Designing a nanobody against a BrnT family toxin

How can a nanobody grip a surface that mixes greasy side chains, charged groups and exposed backbone? The bacterial BrnT family toxin poses this problem: covering nonpolar atoms is favorable, but polar groups stripped of water need new partners.

Target sequence: MVKQHWIDHAIFKWDEAKAESNRRKHGVGFEQAVSAFDDPCALVRYDAAHSQEEDRFHLLGMVGTTLVLLVVFTEQDVIRIISARKATRQEVRYYERHR

Starting nanobody: QVQLVESGGGLVQAGGSLRLSCAASGASVSLGSVTWFRQAPGKEREFVAAVNVILGRTTYLPSVKGRFTISRDNAKNTVYLQMSSLKPEDTAVYYCGGSVRLGISRNGDYDYWGQGTQVTVSS

Co-folded model of the target and the binder:
């Protein structure tokens, strides 16, 4: 099952089974992960090794005032969320260094 | 680390078109946002257009809105500024600025800058 979400004319999609698995494994919902894309300080890395048919990216972005997430997603016509997890301590330090 | 190189400037008649390119190279760090600025002789640097590389959010200087279009090609790590209906007042050196952050800054708070490309619009 595919779920859609809108933010600033961007369409977000994900597989509902992956979203549920991700919530069990990482305690992070994909709706929550969408909010990280509104962080003006979010950092992006292009994953060239996995960008064969769709551009794949890693986003390191804050939700609310304290939670930093790492979000893996692809982008072509729409943004498809693949996974999301809490940033590691090293990733948080990297994020704060570039803030 | 990241090098930004502008190209596509030149001399063009009023009403004409040019396409500027801002190519990023030399580093594994991706840019989250890219902004074009311009500066005419004796004037302050002026924001022209910006794009958020992921969400595709764009912002334009009001005087260029509808005439200029900013776009991206992530595979080539390049951002373009398509300029149409050019006017003599568009004459300037055009610079691209890049940030690792997604946020767009109108103040020129960017991590990387290009050297600029001259655009001259004759009447």
């Amino acid at each position: 099952m595919v779920k859609q979400h809108w933010i600033d004319h961007a369409i977000f999609k994900w597989d509902e089974a992956k979203a549920e698995s991700n919530r069990r494994k990482h305690g992070v919902g994909f709706e929550q992960a969408v909010s990280a894309f509104d962080d003006p300080c979010a950092l992006v890395r292009y994953d060239a090794a996995h960008s064969q048919e769709e551009d794949r990216f890693h986003l390191l972005g804050m939700v609310g005032t304290t939670l930093v997430l790492l979000v893996v997603f692809t982008e072509q016509d729409v943004i498809r969320i693949i996974s999301a997890r809490k940033a590691t301590r090293q990733e948080v330090r990297y994020y704060e260094r570039h803030r | 680390q990241v090098q930004l190189v502008e190209s596509g400037g030149g001399l063009v008649q009023a009403g004409g078109s040019l396409r500027l390119s801002c190519a990023a190279s030399g580093a594994s760090v991706s840019l989250g946002s890219v902004t074009w600025f311009r500066q005419a002789p004796g004037k302050e640097r002026e924001f022209v257009a910006a794009v958020n590389v992921i969400l595709g959010r764009t912002t334009y200087l009001p005087s260029v809105k509808g005439r200029f279009t900013i776009s991206r090609d992530n595979a080539k790590n390049t951002v373009y500024l398509q300029m149409s209906s050019l006017k003599p007042e568009d004459t300037a050196v055009y610079y691209c600025g890049g940030s690792v952050r997604l946020g767009i800054s109108r103040n020129g708070d960017y991590d990387y800058w290009g050297q600029g490309t001259q655009v001259t619009v004759s009447s």

All structures and changes in binding here are computed; none is measured. Numbering is sequential along each chain, with no antibody scheme. Residues belong to the nanobody unless assigned to the target. Each design is made from, and compared with, the best design so far.

1. What does S30R + I54T + L55Y do to the starting design? Prediction: computed binding goes down. In CDR1, S30 lies against target R45 and hydrogen-bonds to the target's Y46 backbone. In CDR2, I54 nestles among target F37, V44, F57 and F73, while L55 grazes target F12. The variant cannot be placed reliably, but a polar threonine may suit that greasy patch poorly.

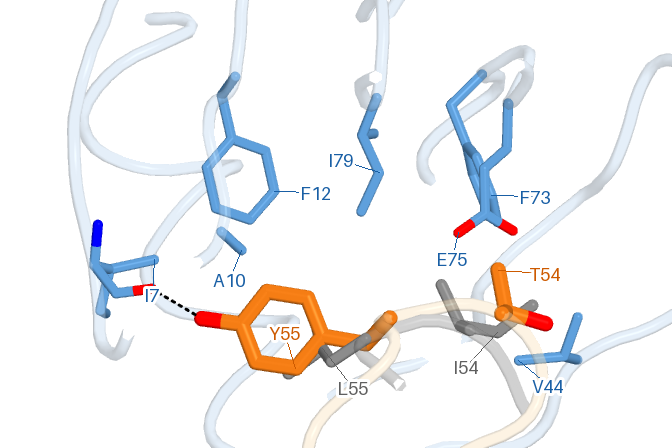
I54T and L55Y near target F12, V44 and F73, with old side chains gray, new ones orange and target residues blue. Here and below, any dashes link polar atoms that lie close in one sampled model; the discussion ignores those that don't recur across predictions.

2. How does I54F + R101Y fare? Prediction: the pair is predicted to weaken binding. R101, in CDR3, touches target C41 and hydrogen-bonds to the target's H98 backbone. The new pose is uncertain. Phenylalanine keeps position 54 nonpolar but may be too bulky, though either mutation could be responsible.

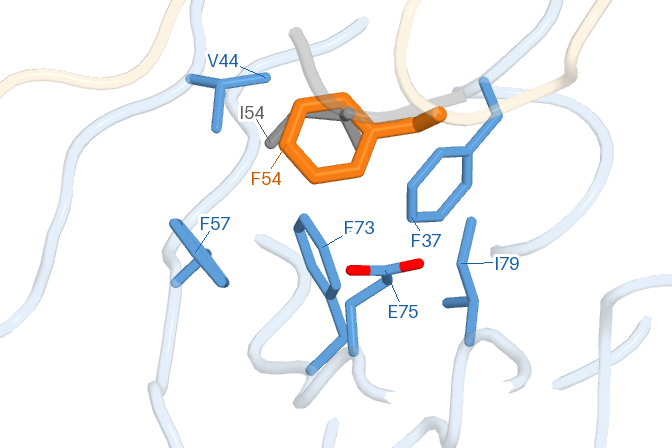
I54F with target F37, V44, F57 and F73.

3. What follows from I54Y + G103Y? Prediction: affinity is lower in the model. G103, in CDR3, makes a backbone hydrogen bond with target P40. No dependable pose emerges; rings in place of isoleucine and tiny glycine could crowd either site.

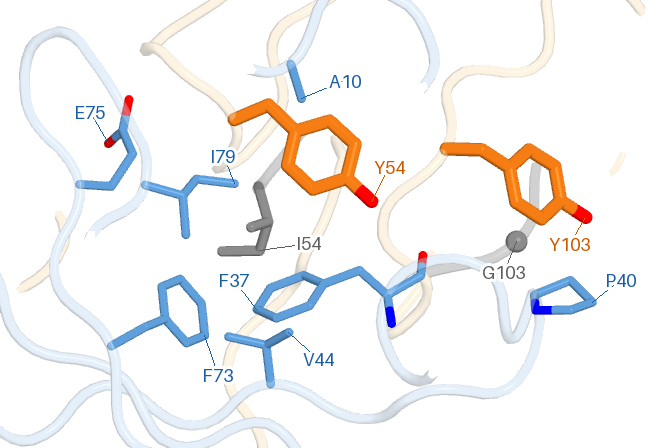
I54Y and G103Y with target F37, P40, V44 and F73.

4. What is the effect of S30G + R101G + G103A? Prediction: this design is less likely to bind, by the model. Its placement is unresolved. The glycines remove side chains that meet target R45 and C41 and may loosen the loops, while alanine adds a methyl group near target P40.

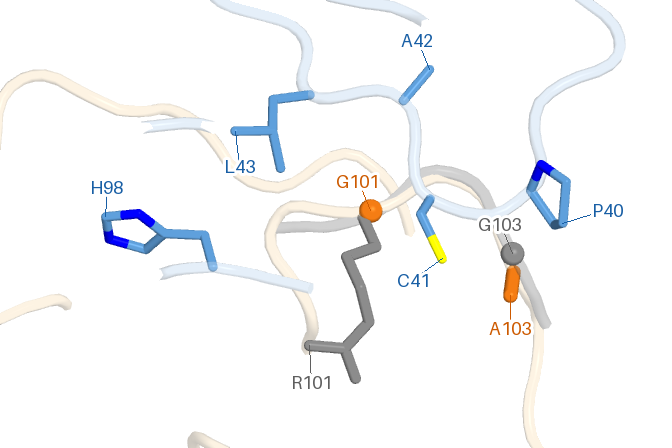
R101G and G103A with target P40, C41 and H98.

5. What about L102F alone? Prediction: computed binding falls. In CDR3, L102 makes backbone hydrogen bonds with target P40 and A42 and rests against target A42 and V44. The model cannot settle on a pose with phenylalanine, suggesting that a rigid ring fits this space poorly.

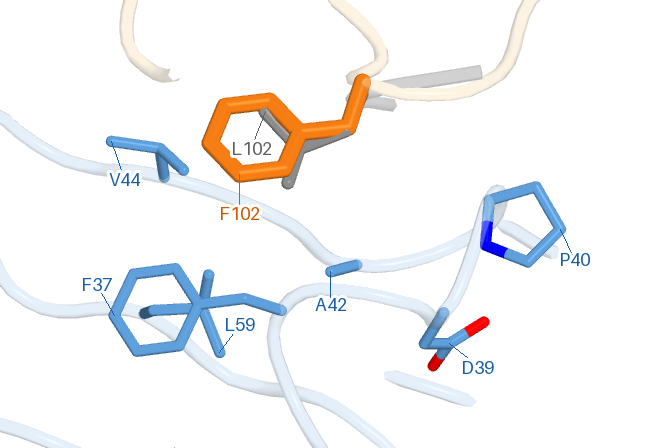
L102F with target F37, P40, A42 and V44.

6. How does S30A + R101K + L102M compare? Prediction: computed binding goes up, and all three mutations are carried forward. A30 trades serine's contacts for one with target F57. K101 keeps the hydrogen bond to the target's H98 backbone. M102 gives up the backbone bond to target P40 but extends to target F37 and L59, perhaps because its flexible chain follows the nonpolar surface. Elsewhere, L55 settles against target F12, framework N74 hydrogen-bonds to target E75, and V100 swaps contacts with target L43 and H98 for a backbone bond with target V44. No single mutation can take the credit.

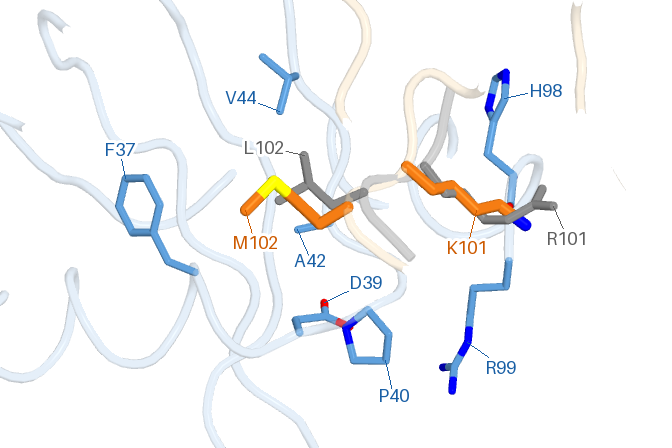
L102M and R101K with target F37, A42, V44 and H98.

7. What happens with L55H? Prediction: affinity is much lower in the model. Leucine sits against target F12, whereas the histidine variant has no trustworthy pose. A polar ring is probably a poor partner for this hydrophobic spot.

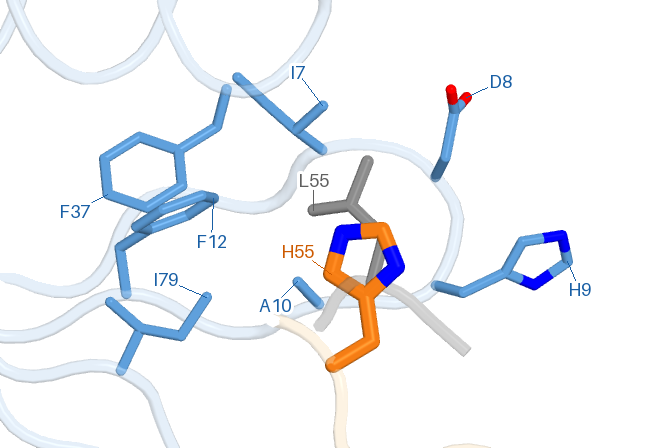
L55H with target I7, F12 and F37.

8. What does V100R do? Prediction: it is predicted to strengthen binding, and R100 is kept. This CDR3 position retains its backbone bond with target V44 and adds a hydrogen bond to target Y94. Arginine's reach and polar tip, both absent from valine, plausibly explain the gain.

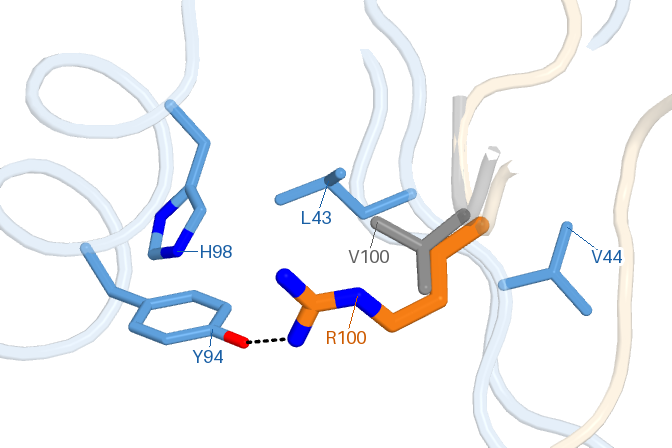
V100R with target L43, V44, Y94 and H98.

9. And R100F? Prediction: computed binding goes down. The backbone bond with target V44 survives, but the hydrogen bond to target Y94 disappears. Phenylalanine has no side-chain donor, which suggests that this polar contact matters.

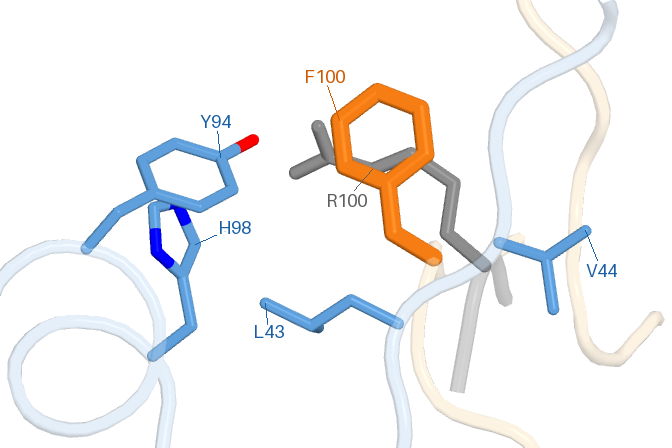
R100F with target V44, Y94 and H98.

10. What comes of S28L + S33V? Prediction: affinity is much higher in the model, and both CDR1 mutations are carried forward. S28 only brushes target Y46, and neither new side chain holds a steady contact with the target. Instead, A27 and V29 now meet target F57, and V29 reaches target F73 as I54 leaves it. The effect looks indirect, perhaps a repositioning of CDR1, and cannot be assigned to either mutation.

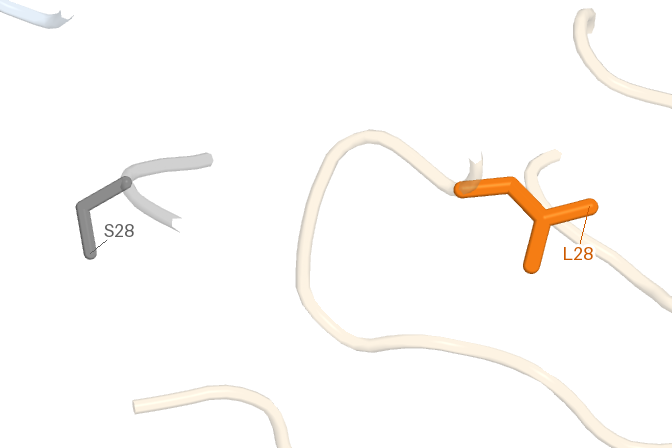
S28L, with the old binder laid onto the new pose and no target residue close enough to draw.

11. How does R57K fare? Prediction: computed binding is essentially unchanged, and R57 stays. This CDR2 arginine forms salt bridges with target D8 and D38. Lysine still touches target D8 but forms neither bridge, so keeping a positive charge near these acids may be enough.

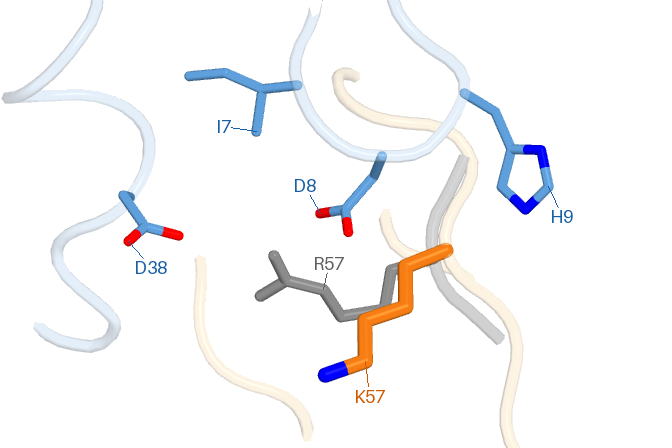
R57K with target D8 and D38.

12. What is the result of R100N + K101R + M102L? Prediction: the design is far less likely to bind, by the model. The shorter N100 keeps the backbone bond with target V44 but misses target Y94. R101 leans on target L43 without lysine's bond to the target's H98 backbone. L102 loses methionine's contacts with target P40 and V44. These CDR3 losses may add up.

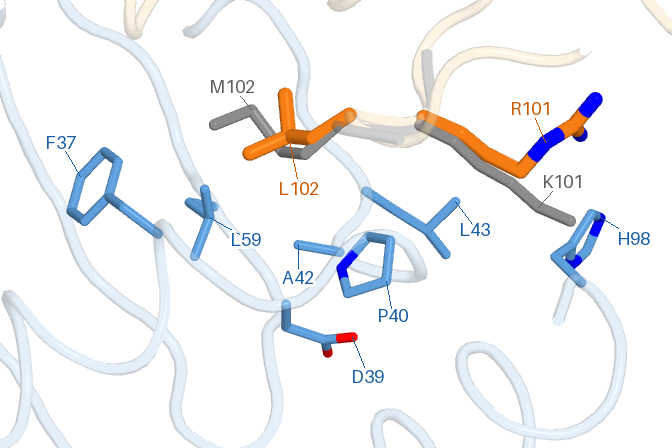
M102L and K101R with target P40, A42, L43 and H98.

13. What does L55I + G103I do? Prediction: computed binding drops sharply. L55 lies against target I7, F12 and F37; isoleucine loses all three, shifting to target A10 and adding a backbone bond there. I103 keeps the backbone bond with target P40 and presses against that residue, while M102 loses target V44 and I54 loses target I79. Branching next to the backbone may distort either loop.

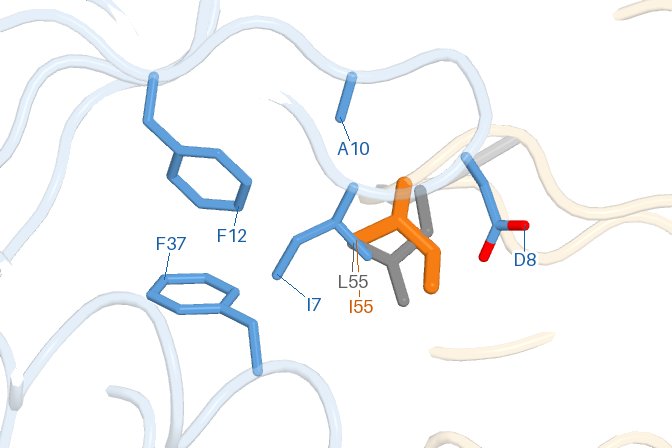
L55I with target I7, A10, F12 and F37.

14. How does I54L + L55G + R100Y compare? Prediction: the combination is predicted to weaken binding greatly. No reliable pose is found. Glycine removes the side chain that covers target I7, F12 and F37, leucine reshapes the one beside target V44 and I79, and tyrosine replaces the partner of target Y94. Any could contribute.

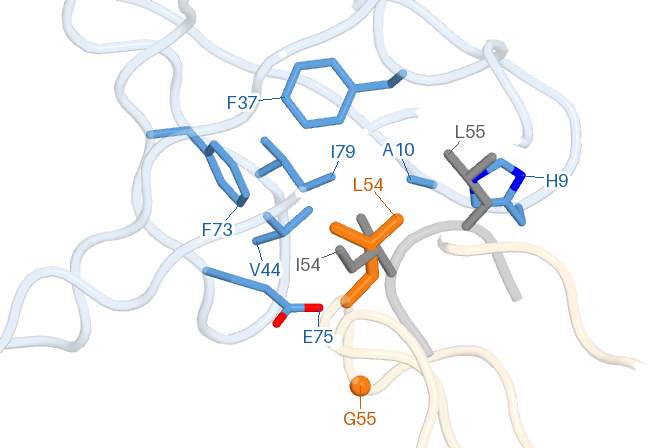
I54L and L55G with target F37, V44 and I79.

15. What follows from A30F + K101L + M102E? Prediction: computed binding goes far down. The pose is uncertain, but glutamate would put a charge where methionine meets target F37, V44 and L59, which is usually costly. Leucine also replaces the lysine bonded to the target's H98 backbone, and phenylalanine adds bulk where A30 skims target F57.

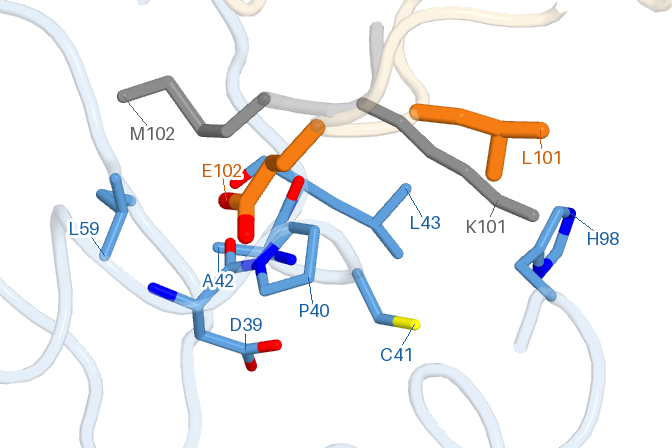
M102E and K101L, with the variant laid onto the earlier design's pose, near target P40, A42, L59 and H98.

16. What about L55M + G56H + G103N? Prediction: affinity is much lower in the model. M55 keeps leucine's nonpolar partners but loses the backbone bond with target H9. H56, like glycine, hardly meets the target. N103 remains bonded to target P40, M102 loses target V44, and framework R72 gains a salt bridge with target E75. These contacts do not readily explain so large a drop; the loops may need the glycines' backbone freedom.

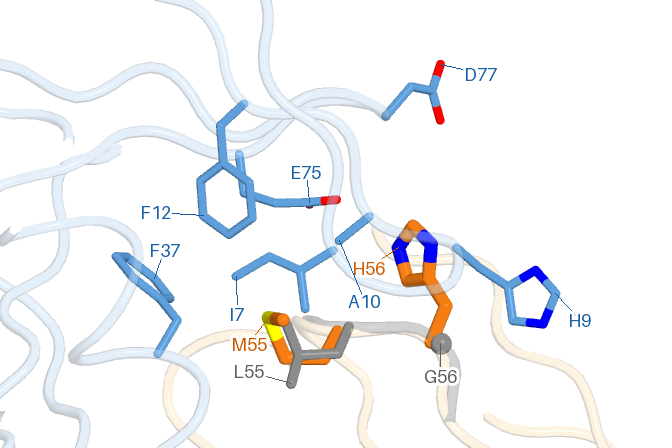
L55M and G56H with target I7, H9, F12 and F37.

17. What is the effect of R57D + R100Y? Prediction: computed binding declines. D57 replaces the salt bridges with a negative charge close to target D8, which probably repels it. Y100 keeps the backbone bond with target V44 but, despite its hydroxyl, makes no hydrogen bond to target Y94. L55 also loses its hold on target I7 and H9. Either mutation could account for the decline.

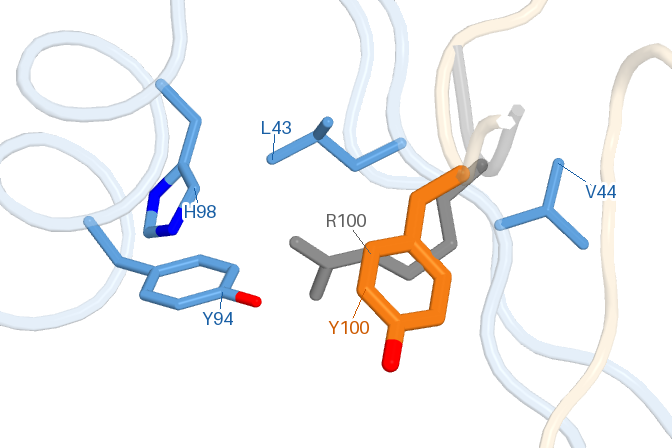
R100Y with target L43, V44, Y94 and H98.

The best design overall is design 10, carrying S28L + S30A + S33V + V100R + R101K + L102M. Its predicted affinity is much higher than the starting design's, and its interface is modelled with confidence.

Final nanobody: QVQLVESGGGLVQAGGSLRLSCAASGALVALGVVTWFRQAPGKEREFVAAVNVILGRTTYLPSVKGRFTISRDNAKNTVYLQMSSLKPEDTAVYYCGGSRKMGISRNGDYDYWGQGTQVTVSS

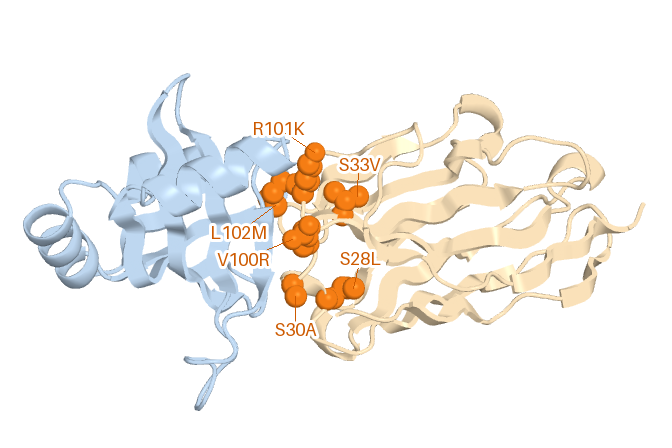
The final complex, with the target pale blue, the nanobody pale orange and side chains that differ from the start as orange spheres.

What does this target want? The predictions favor aliphatic side chains over its hydrophobic face: I54 on target F37, V44 and I79; L55 on target I7, F12 and F37; and flexible M102 on target F37, V44 and L59. They also favor L28 and V33 together, with which A27 and V29 cover target F57.

Around this core, the favored design has R100 reaching target Y94, K101 bonded to the target's H98 backbone, and a positive residue at 57 near target D8 and D38. Backbone hydrogen bonds join positions 55, 100, 102 and 103 to target H9, V44, A42 and P40, respectively.

The predictions argue most directly against histidine at 55 and phenylalanine at 100 or 102. More tentatively, since these mutations come only in combinations, they disfavor replacing I54, G56 or G103, and placing acids at 57 or 102.